# A helical minibinder against a DUF721 domain-containing protein

Target, a bacterial DUF721 domain-containing protein: MIRANQVMPAVVAEVVRKAPLTPEKVAFAWRLAVGPAIDKATTVRLADNGILYVRAESPAWLAAVRKSTSLIHIRMTDLLGEDTVKKVEFS

Starting binder, 94 residues: PSEEEKRELLERLLRELFERAREPIRRGELFGALDEFREVWSEWVEELERAGVLTEEETRELKRRLVKKLVNAYRKVLERRRRGEEGDYEEDFN

The site runs along the target's N-terminal helix, where A4, V7, M8, V11, V12 and V15 form a nonpolar stripe. It continues through a loop at P20 into a second helix carrying E24, K25, F28 and R31. The starting binder covers this surface with its helices 2 and 3.

All structures and binding effects here are computed predictions, not experimental measurements. Each trial modifies the incumbent, the best design so far, and is compared with it.

## Binder helices 2 and 3

Trial 1. As a result of E29->D and V45->S, much of the predicted affinity is lost. In the incumbent, binder E29 sits in a loop without a lasting target contact, and V45 on helix 2 only grazes target A4. The variant cannot be placed reliably on the target, and such sparse contacts do not explain why. Serine may leave a polar gap where valine supports the fold, but its effect cannot be separated from that of the shorter acid.

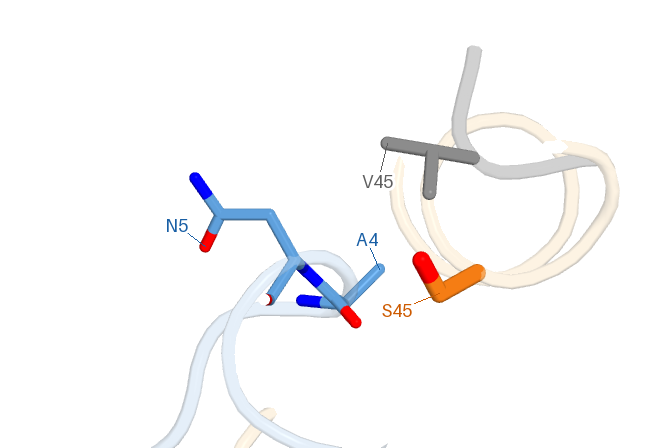
V45->S on the earlier design's pose, with the old side chain gray, the new one orange, and target A4 and N5 blue. Each close-up shows one of several predicted models, with close polar atoms joined by dashes; the text counts only contacts that most of the models share.

Trial 2. The V45->Y and T59->R replacements severely compromise modelled affinity. Binder V45 lies at the edge of target A4, while T59 on helix 3 rests against target I2 and V7. Both replacements add considerable bulk, and arginine brings a charge to a nonpolar patch. Crowding is a plausible reason that no dependable binding mode emerges.

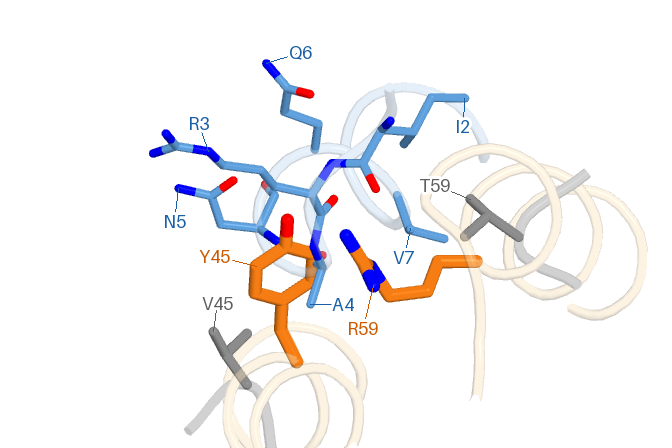
T59->R and V45->Y on the earlier design's pose, with target residues I2 through V7.

Trial 3. Owing to R38->K and E56->I, the predicted complex weakens sharply. Binder R38 on helix 2 leans on target V12 and lies near the like charge of target R31, whereas E56 on helix 3 has no regular partner. The variant has no well-defined placement. Lysine keeps the potential repulsion and may pack less well than arginine, although removing the acid at position 56 could matter as much.

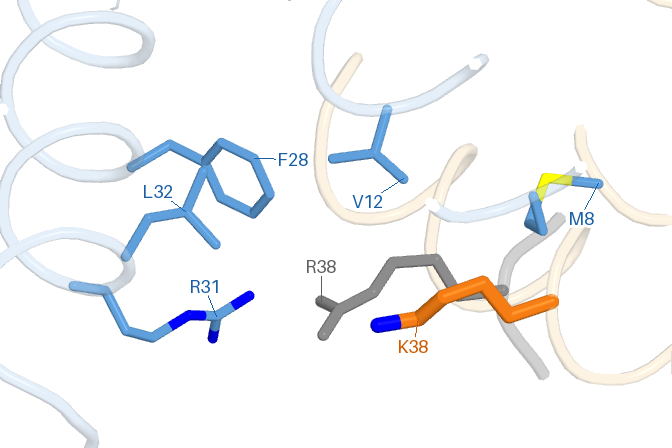
R38->K with target M8, V12, F28, R31 and L32.

Trial 4. For F31->L with K63->Y, the computed effect on binding is strongly unfavorable. Binder F31 on helix 2 spreads its ring across target E24, K25 and F28, and K63 on helix 3 lies along target A10, V11 and E14. Leucine offers less surface than phenylalanine, and tyrosine puts a rigid, neutral ring where a flexible cation meets an acidic neighbor. Either change could explain why the variant finds no convincing fit.

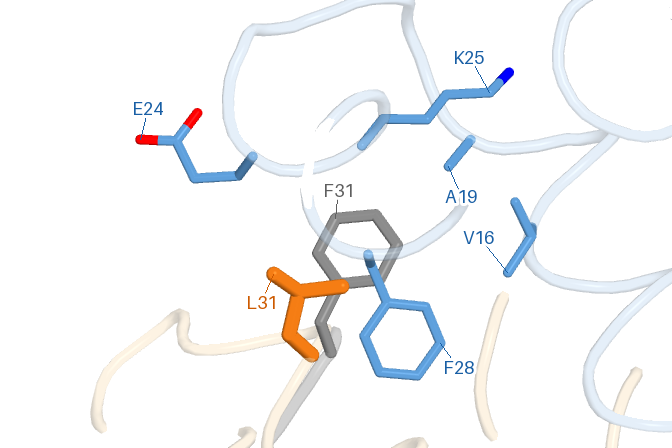
F31->L on the earlier design's pose, with target V16, A19, E24, K25 and F28.

Trial 5. When E56->K is introduced into the incumbent, predicted binding is greatly weakened. Binder E56 makes no persistent target contact, yet this replacement alone leaves the docking uncertain, so direct contacts offer no explanation. Both lysine here and isoleucine in trial 3 remove a negative charge, which may stabilize helix 3 or attract the target from a distance. The starting design remains the incumbent.

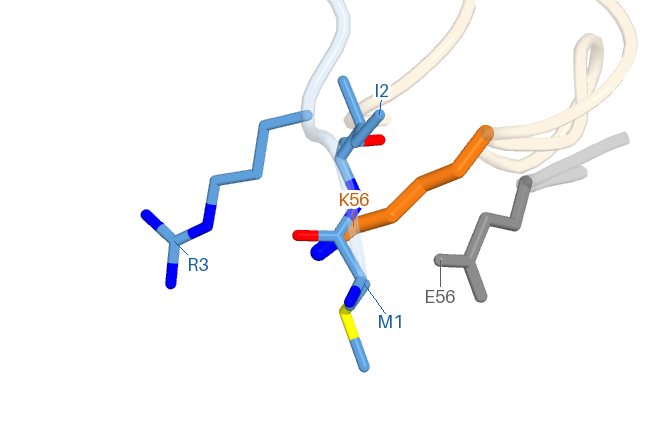
E56->K on the earlier design's pose, with target M1, I2 and R3.

## Around the target's N-terminus

Trial 6. As a result of L13->F and V53->F, predicted affinity is gained. Neither original binder residue holds a contact with the target. The new F53, in the loop between helices 2 and 3, lies against target M1, I2 and R3, while F13 on helix 1 just brushes target M8. Binder L17 now also meets M8. Binder W41 settles against target N5, and its hydrogen bond moves from the backbone of target A4 to that of N5.

The larger rings appear to extend the nonpolar surface around this end of the target, though neither can be credited alone. Both replacements are carried forward.

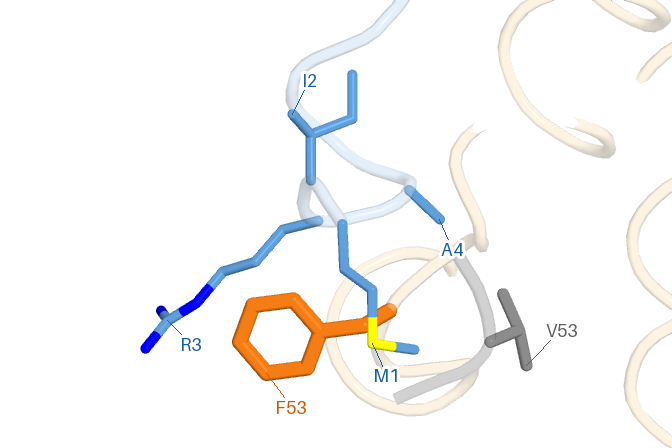
V53->F with the old binder laid onto the new pose, beside target M1, I2, R3 and A4.

Trial 7. The E49->T and L54->M replacements heavily compromise expected affinity. In the incumbent, binder E49 on helix 2 forms a salt bridge with target R3 and a hydrogen bond with target N5. Binder L54, in the loop, touches target A4 and makes a backbone-to-backbone hydrogen bond with target I2. Threonine cannot form the salt bridge and is probably too short to reach N5, while the more flexible methionine may loosen the loop. No reliable complex is obtained, and the pair is dropped.

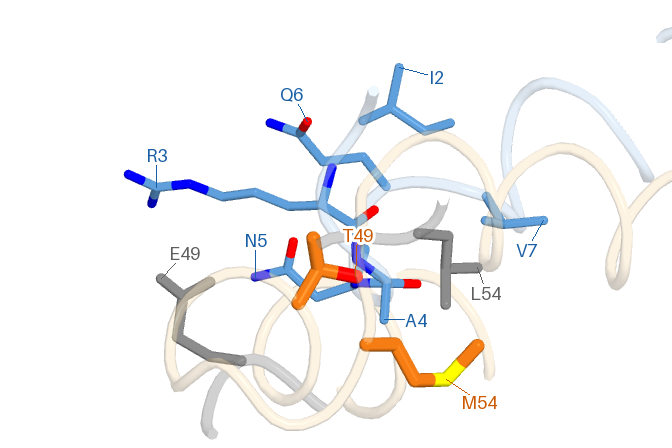
L54->M and E49->T on the earlier design's pose, with target residues I2 through V7.

Trial 8. Owing to A73->F, the modelled complex strengthens. Binder position 73 on helix 3 has no steady hold on the target as either alanine or phenylalanine, and the differences appear elsewhere. Binder V45, E56 and T59 pick up contacts with target N5, M1 and V7, respectively. Binder W41 gives up its hydrogen bond to target N5 and its contact with target Q6, and binder L48 leaves target A4.

The benefit therefore seems indirect. The ring may fill space within the binder and adjust how the helices present themselves. F73 joins the incumbent.

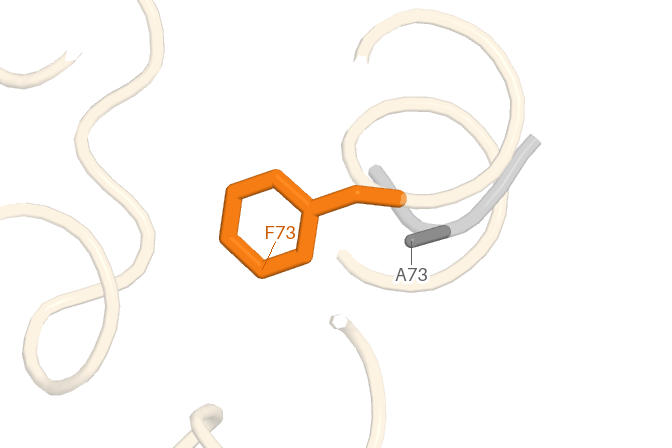
A73->F, with no target residue close enough to be drawn.

Trial 9. For L17->M with E49->H, the predicted effect on binding is very unfavorable. Binder L17 on helix 1 contacts target M8, and binder E49 still hydrogen-bonds to target N5. The variant yields no trustworthy arrangement. Histidine, like threonine before it, removes the carboxylate, which is consistent with a preference for glutamate here. Both trials also exchange a leucine for methionine, however, so the cause remains open.

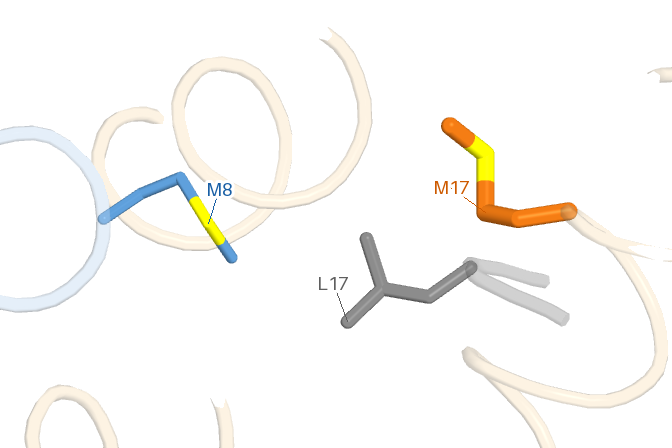
L17->M on the earlier design's pose, with target M8.

## The surface around target V11 and V15

Trial 10. When L30->H and L62->A are introduced into the incumbent, computed binding is much weaker. Binder L30 on helix 2 covers target V15, and L62 on helix 3 covers target V7. Histidine sets a polar ring against one valine, and alanine probably falls short of the other. Poorer coverage of the nonpolar stripe would explain why the variant has no clear position on the target.

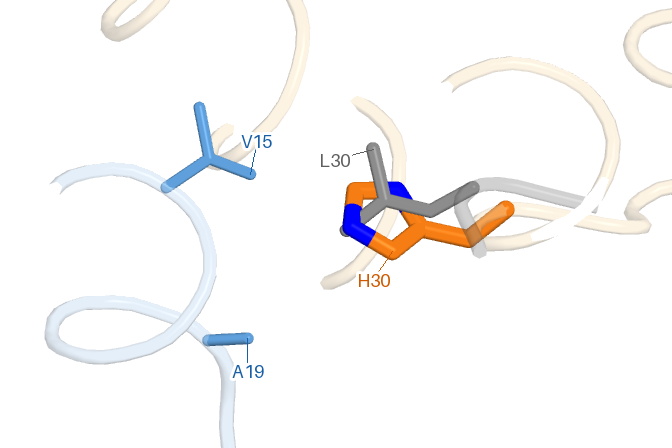
L30->H with target V15 and A19.

Trial 11. As a result of F31->I and L34->N, predicted affinity falls steeply. Binder L34 on helix 2 nestles among target V12, V15 and F28, touching both target helices, while binder F31 meets target E24, K25 and F28. Asparagine would bury an amide without obvious hydrogen-bond partners, and isoleucine lacks the flat aromatic face. Both are also less suited to a helix than leucine is. The variant cannot be docked with confidence.

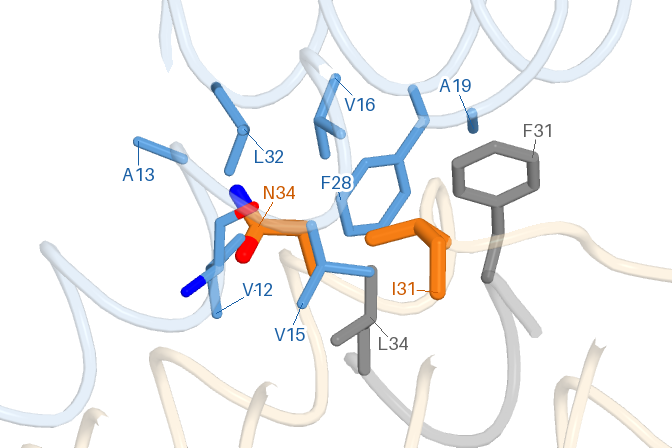
F31->I and L34->N on the earlier design's pose, with target residues including V12, V15, V16 and F28.

Trial 12. The D35->E and K63->Y replacements badly compromise modelled affinity. On helix 2, binder E35 keeps the salt bridge that D35 makes with target R31 and also lies against that side chain. Binder K63 has a salt bridge to target E14 and contacts target I2, A10 and V11, whereas Y63 touches only V11 and V12.

The binder shifts as well. Its F31 gains target V16 and A19 and its R38 gains target F28, but its L17 leaves target M8, and its L30 and L34 leave target V15. Tyrosine is the likelier cause, since it removes a charge pair and also features in trial 4, but it is not tested alone.

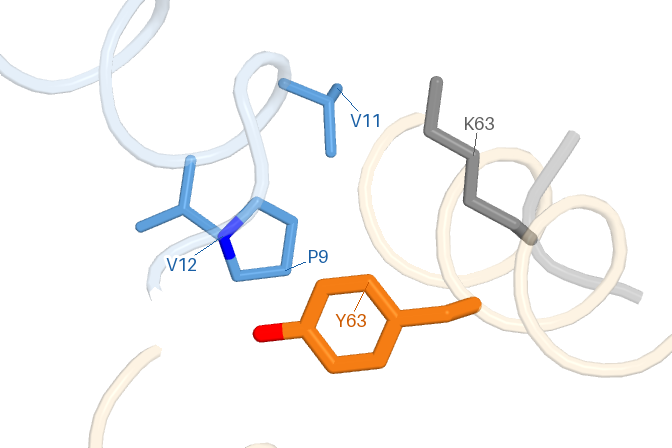
K63->Y with the old binder laid onto the new pose, beside target P9, V11 and V12.

Trial 13. Owing to D35->Y and L70->H, the computed complex is far weaker. Binder D35 pairs with target R31, and L70 on helix 3 sits against target V15. Tyrosine removes the complementary charge, while histidine again brings polarity to V15, as in trial 10. Either mismatch may account for the absence of a settled binding mode.

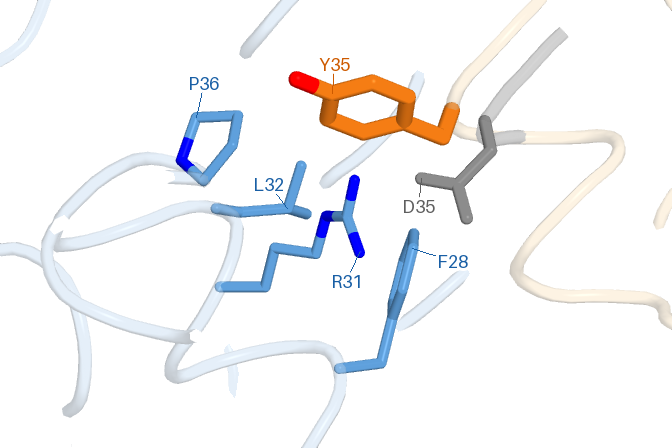
D35->Y with target F28, R31, L32 and P36.

Trial 14. For K63->R with V71->I, the expected effect on binding is unfavorable. Binder R63 retains lysine's salt bridge to target E14 and its contacts with target I2, A10 and V11. Farther along helix 3, I71 meets target V15 and K18 just as valine does. The unchanged contacts do not explain the decline, though the larger side chains may fit less comfortably. The design from trial 8 stays the incumbent.

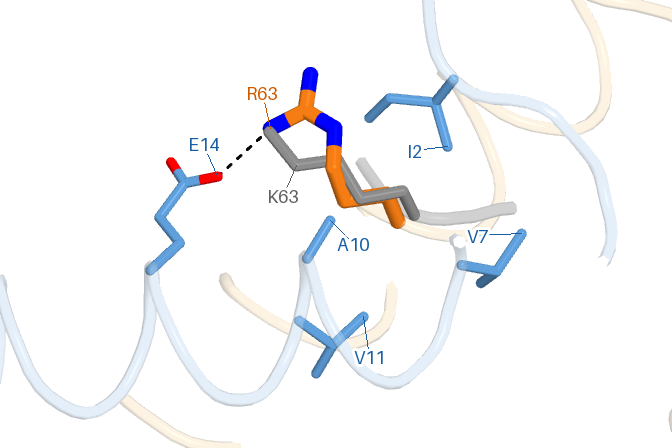
K63->R with target I2, V7, A10, V11 and E14.

## The target's P20 loop and second helix

Trial 15. When D35->E and Y74->N are introduced into the incumbent, predicted binding is improved. Binder E35 preserves the salt bridge to target R31. On helix 3, Y74 rests on target P20, whereas the smaller N74 only skims target A19 and P20. Glutamate's extra reach may ease the charge pairing, or losing the ring may let the helices seat better, and the contacts do not decide between these. Both replacements are carried forward. The result also adds to the suspicion that Y63 drives the loss in trial 12.

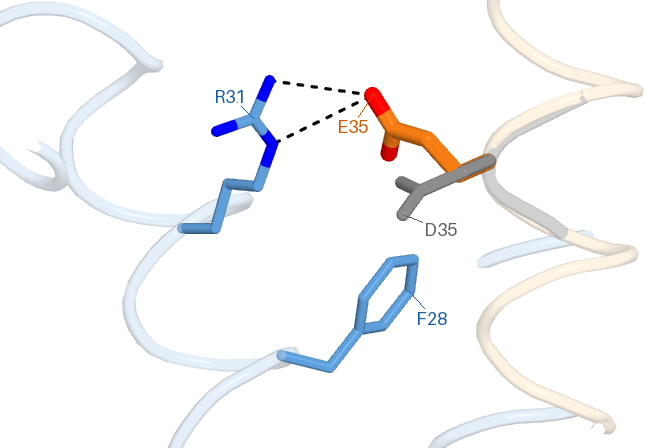
D35->E with target F28 and R31.

Trial 16. As a result of L34->W, a great deal of computed affinity is lost. Binder L34 fits among target V12, V15 and F28, but W34 keeps no consistent target contact, and the binder adopts a different pose. Because this replacement is made alone, the loss belongs to position 34. The space appears too small for an indole, so hydrophobic character is probably useful here only at a suitable size.

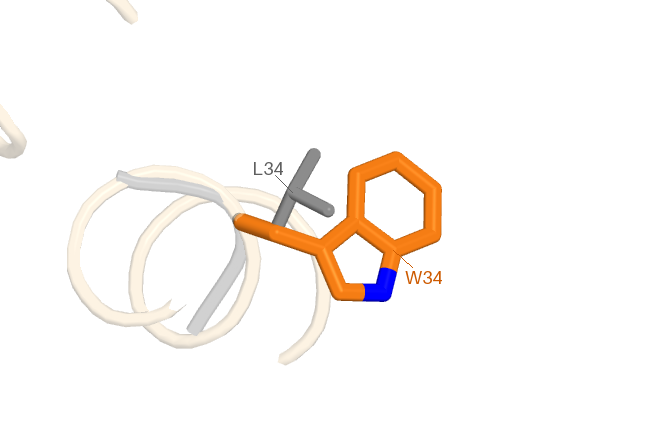
L34->W with the old binder laid onto the new pose, where no target residue is close enough to be drawn.

Trial 17. The F31->Y and N74->V replacements strongly compromise predicted affinity. Binder F31 lies against target E24, K25 and F28, while N74 has only a glancing contact with target A19 and P20. The variant's placement is unresolved. Tyrosine's hydroxyl may be hard to accommodate, and a snug fit for phenylalanine would also agree with the leucine and isoleucine trials. The β-branched valine could separately disturb helix 3.

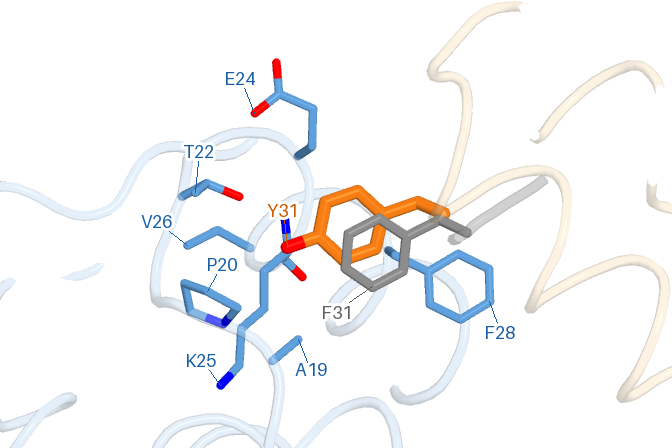
F31->Y on the earlier design's pose, with target residues including A19, E24, K25 and F28.

Trial 18. Owing to R38->Y and F53->M, the modelled complex weakens drastically. Binder R38 now contacts target V12 and L32, still close to the positive charge of target R31. Binder F53 no longer has a stable target contact in this incumbent. Tyrosine would relieve the repulsion but may not reproduce arginine's packing, and methionine may alter the loop's shape. No credible pose remains to distinguish these explanations, and neither replacement is kept.

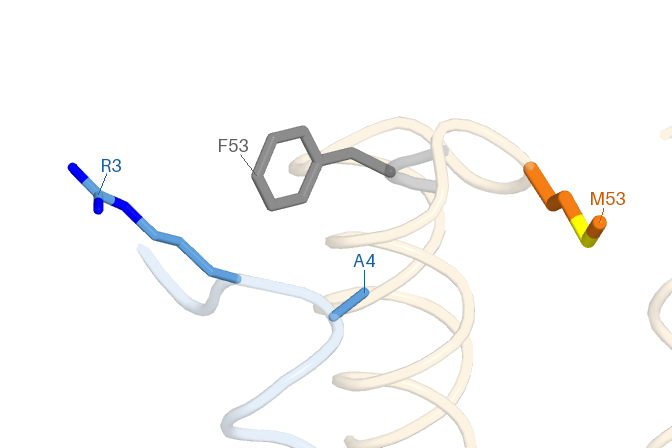
F53->M on the earlier design's pose, with target R3 and A4.

## The whole interface

The best design overall comes from trial 15. It carries L13->F, D35->E, V53->F, A73->F and Y74->N, and is predicted to bind far better than the starting design, with a confidently modelled interface.

Final binder: PSEEEKRELLERFLRELFERAREPIRRGELFGALEEFREVWSEWVEELERAGFLTEEETRELKRRLVKKLVNFNRKVLERRRRGEEGDYEEDFN

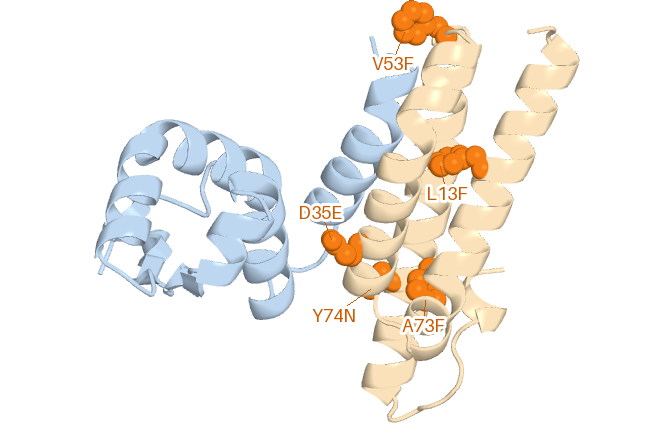
The final complex, with the target pale blue, the binder pale orange, and side chains that differ from the start shown as orange spheres.

The predictions favor a binder that covers the target's nonpolar stripe with closely fitted hydrophobic side chains. Binder F13, L17, F37 and W41 gather around target M8, binder L62 and L66 meet target V7 and V11, and binder L30, V67, L70 and V71 surround target V15. Toward target F28, the favored binder residues are phenylalanine at 31 and leucine at 34. An aromatic residue at binder position 73 helps without contacting the target.

Around this core, the predictions favor an acid at binder position 35 for target R31, glutamate at 49 for target N5, and lysine at 63 alongside target A10 and V11. They also favor keeping binder R38, despite its like-charged neighbor, and E56.

They disfavor tryptophan at binder position 34 and lysine at 56, each tested alone. With less certainty, because the evidence comes from paired replacements, they also disfavor polar side chains facing target V15, added bulk at binder positions 45 and 59, and tyrosine at 63.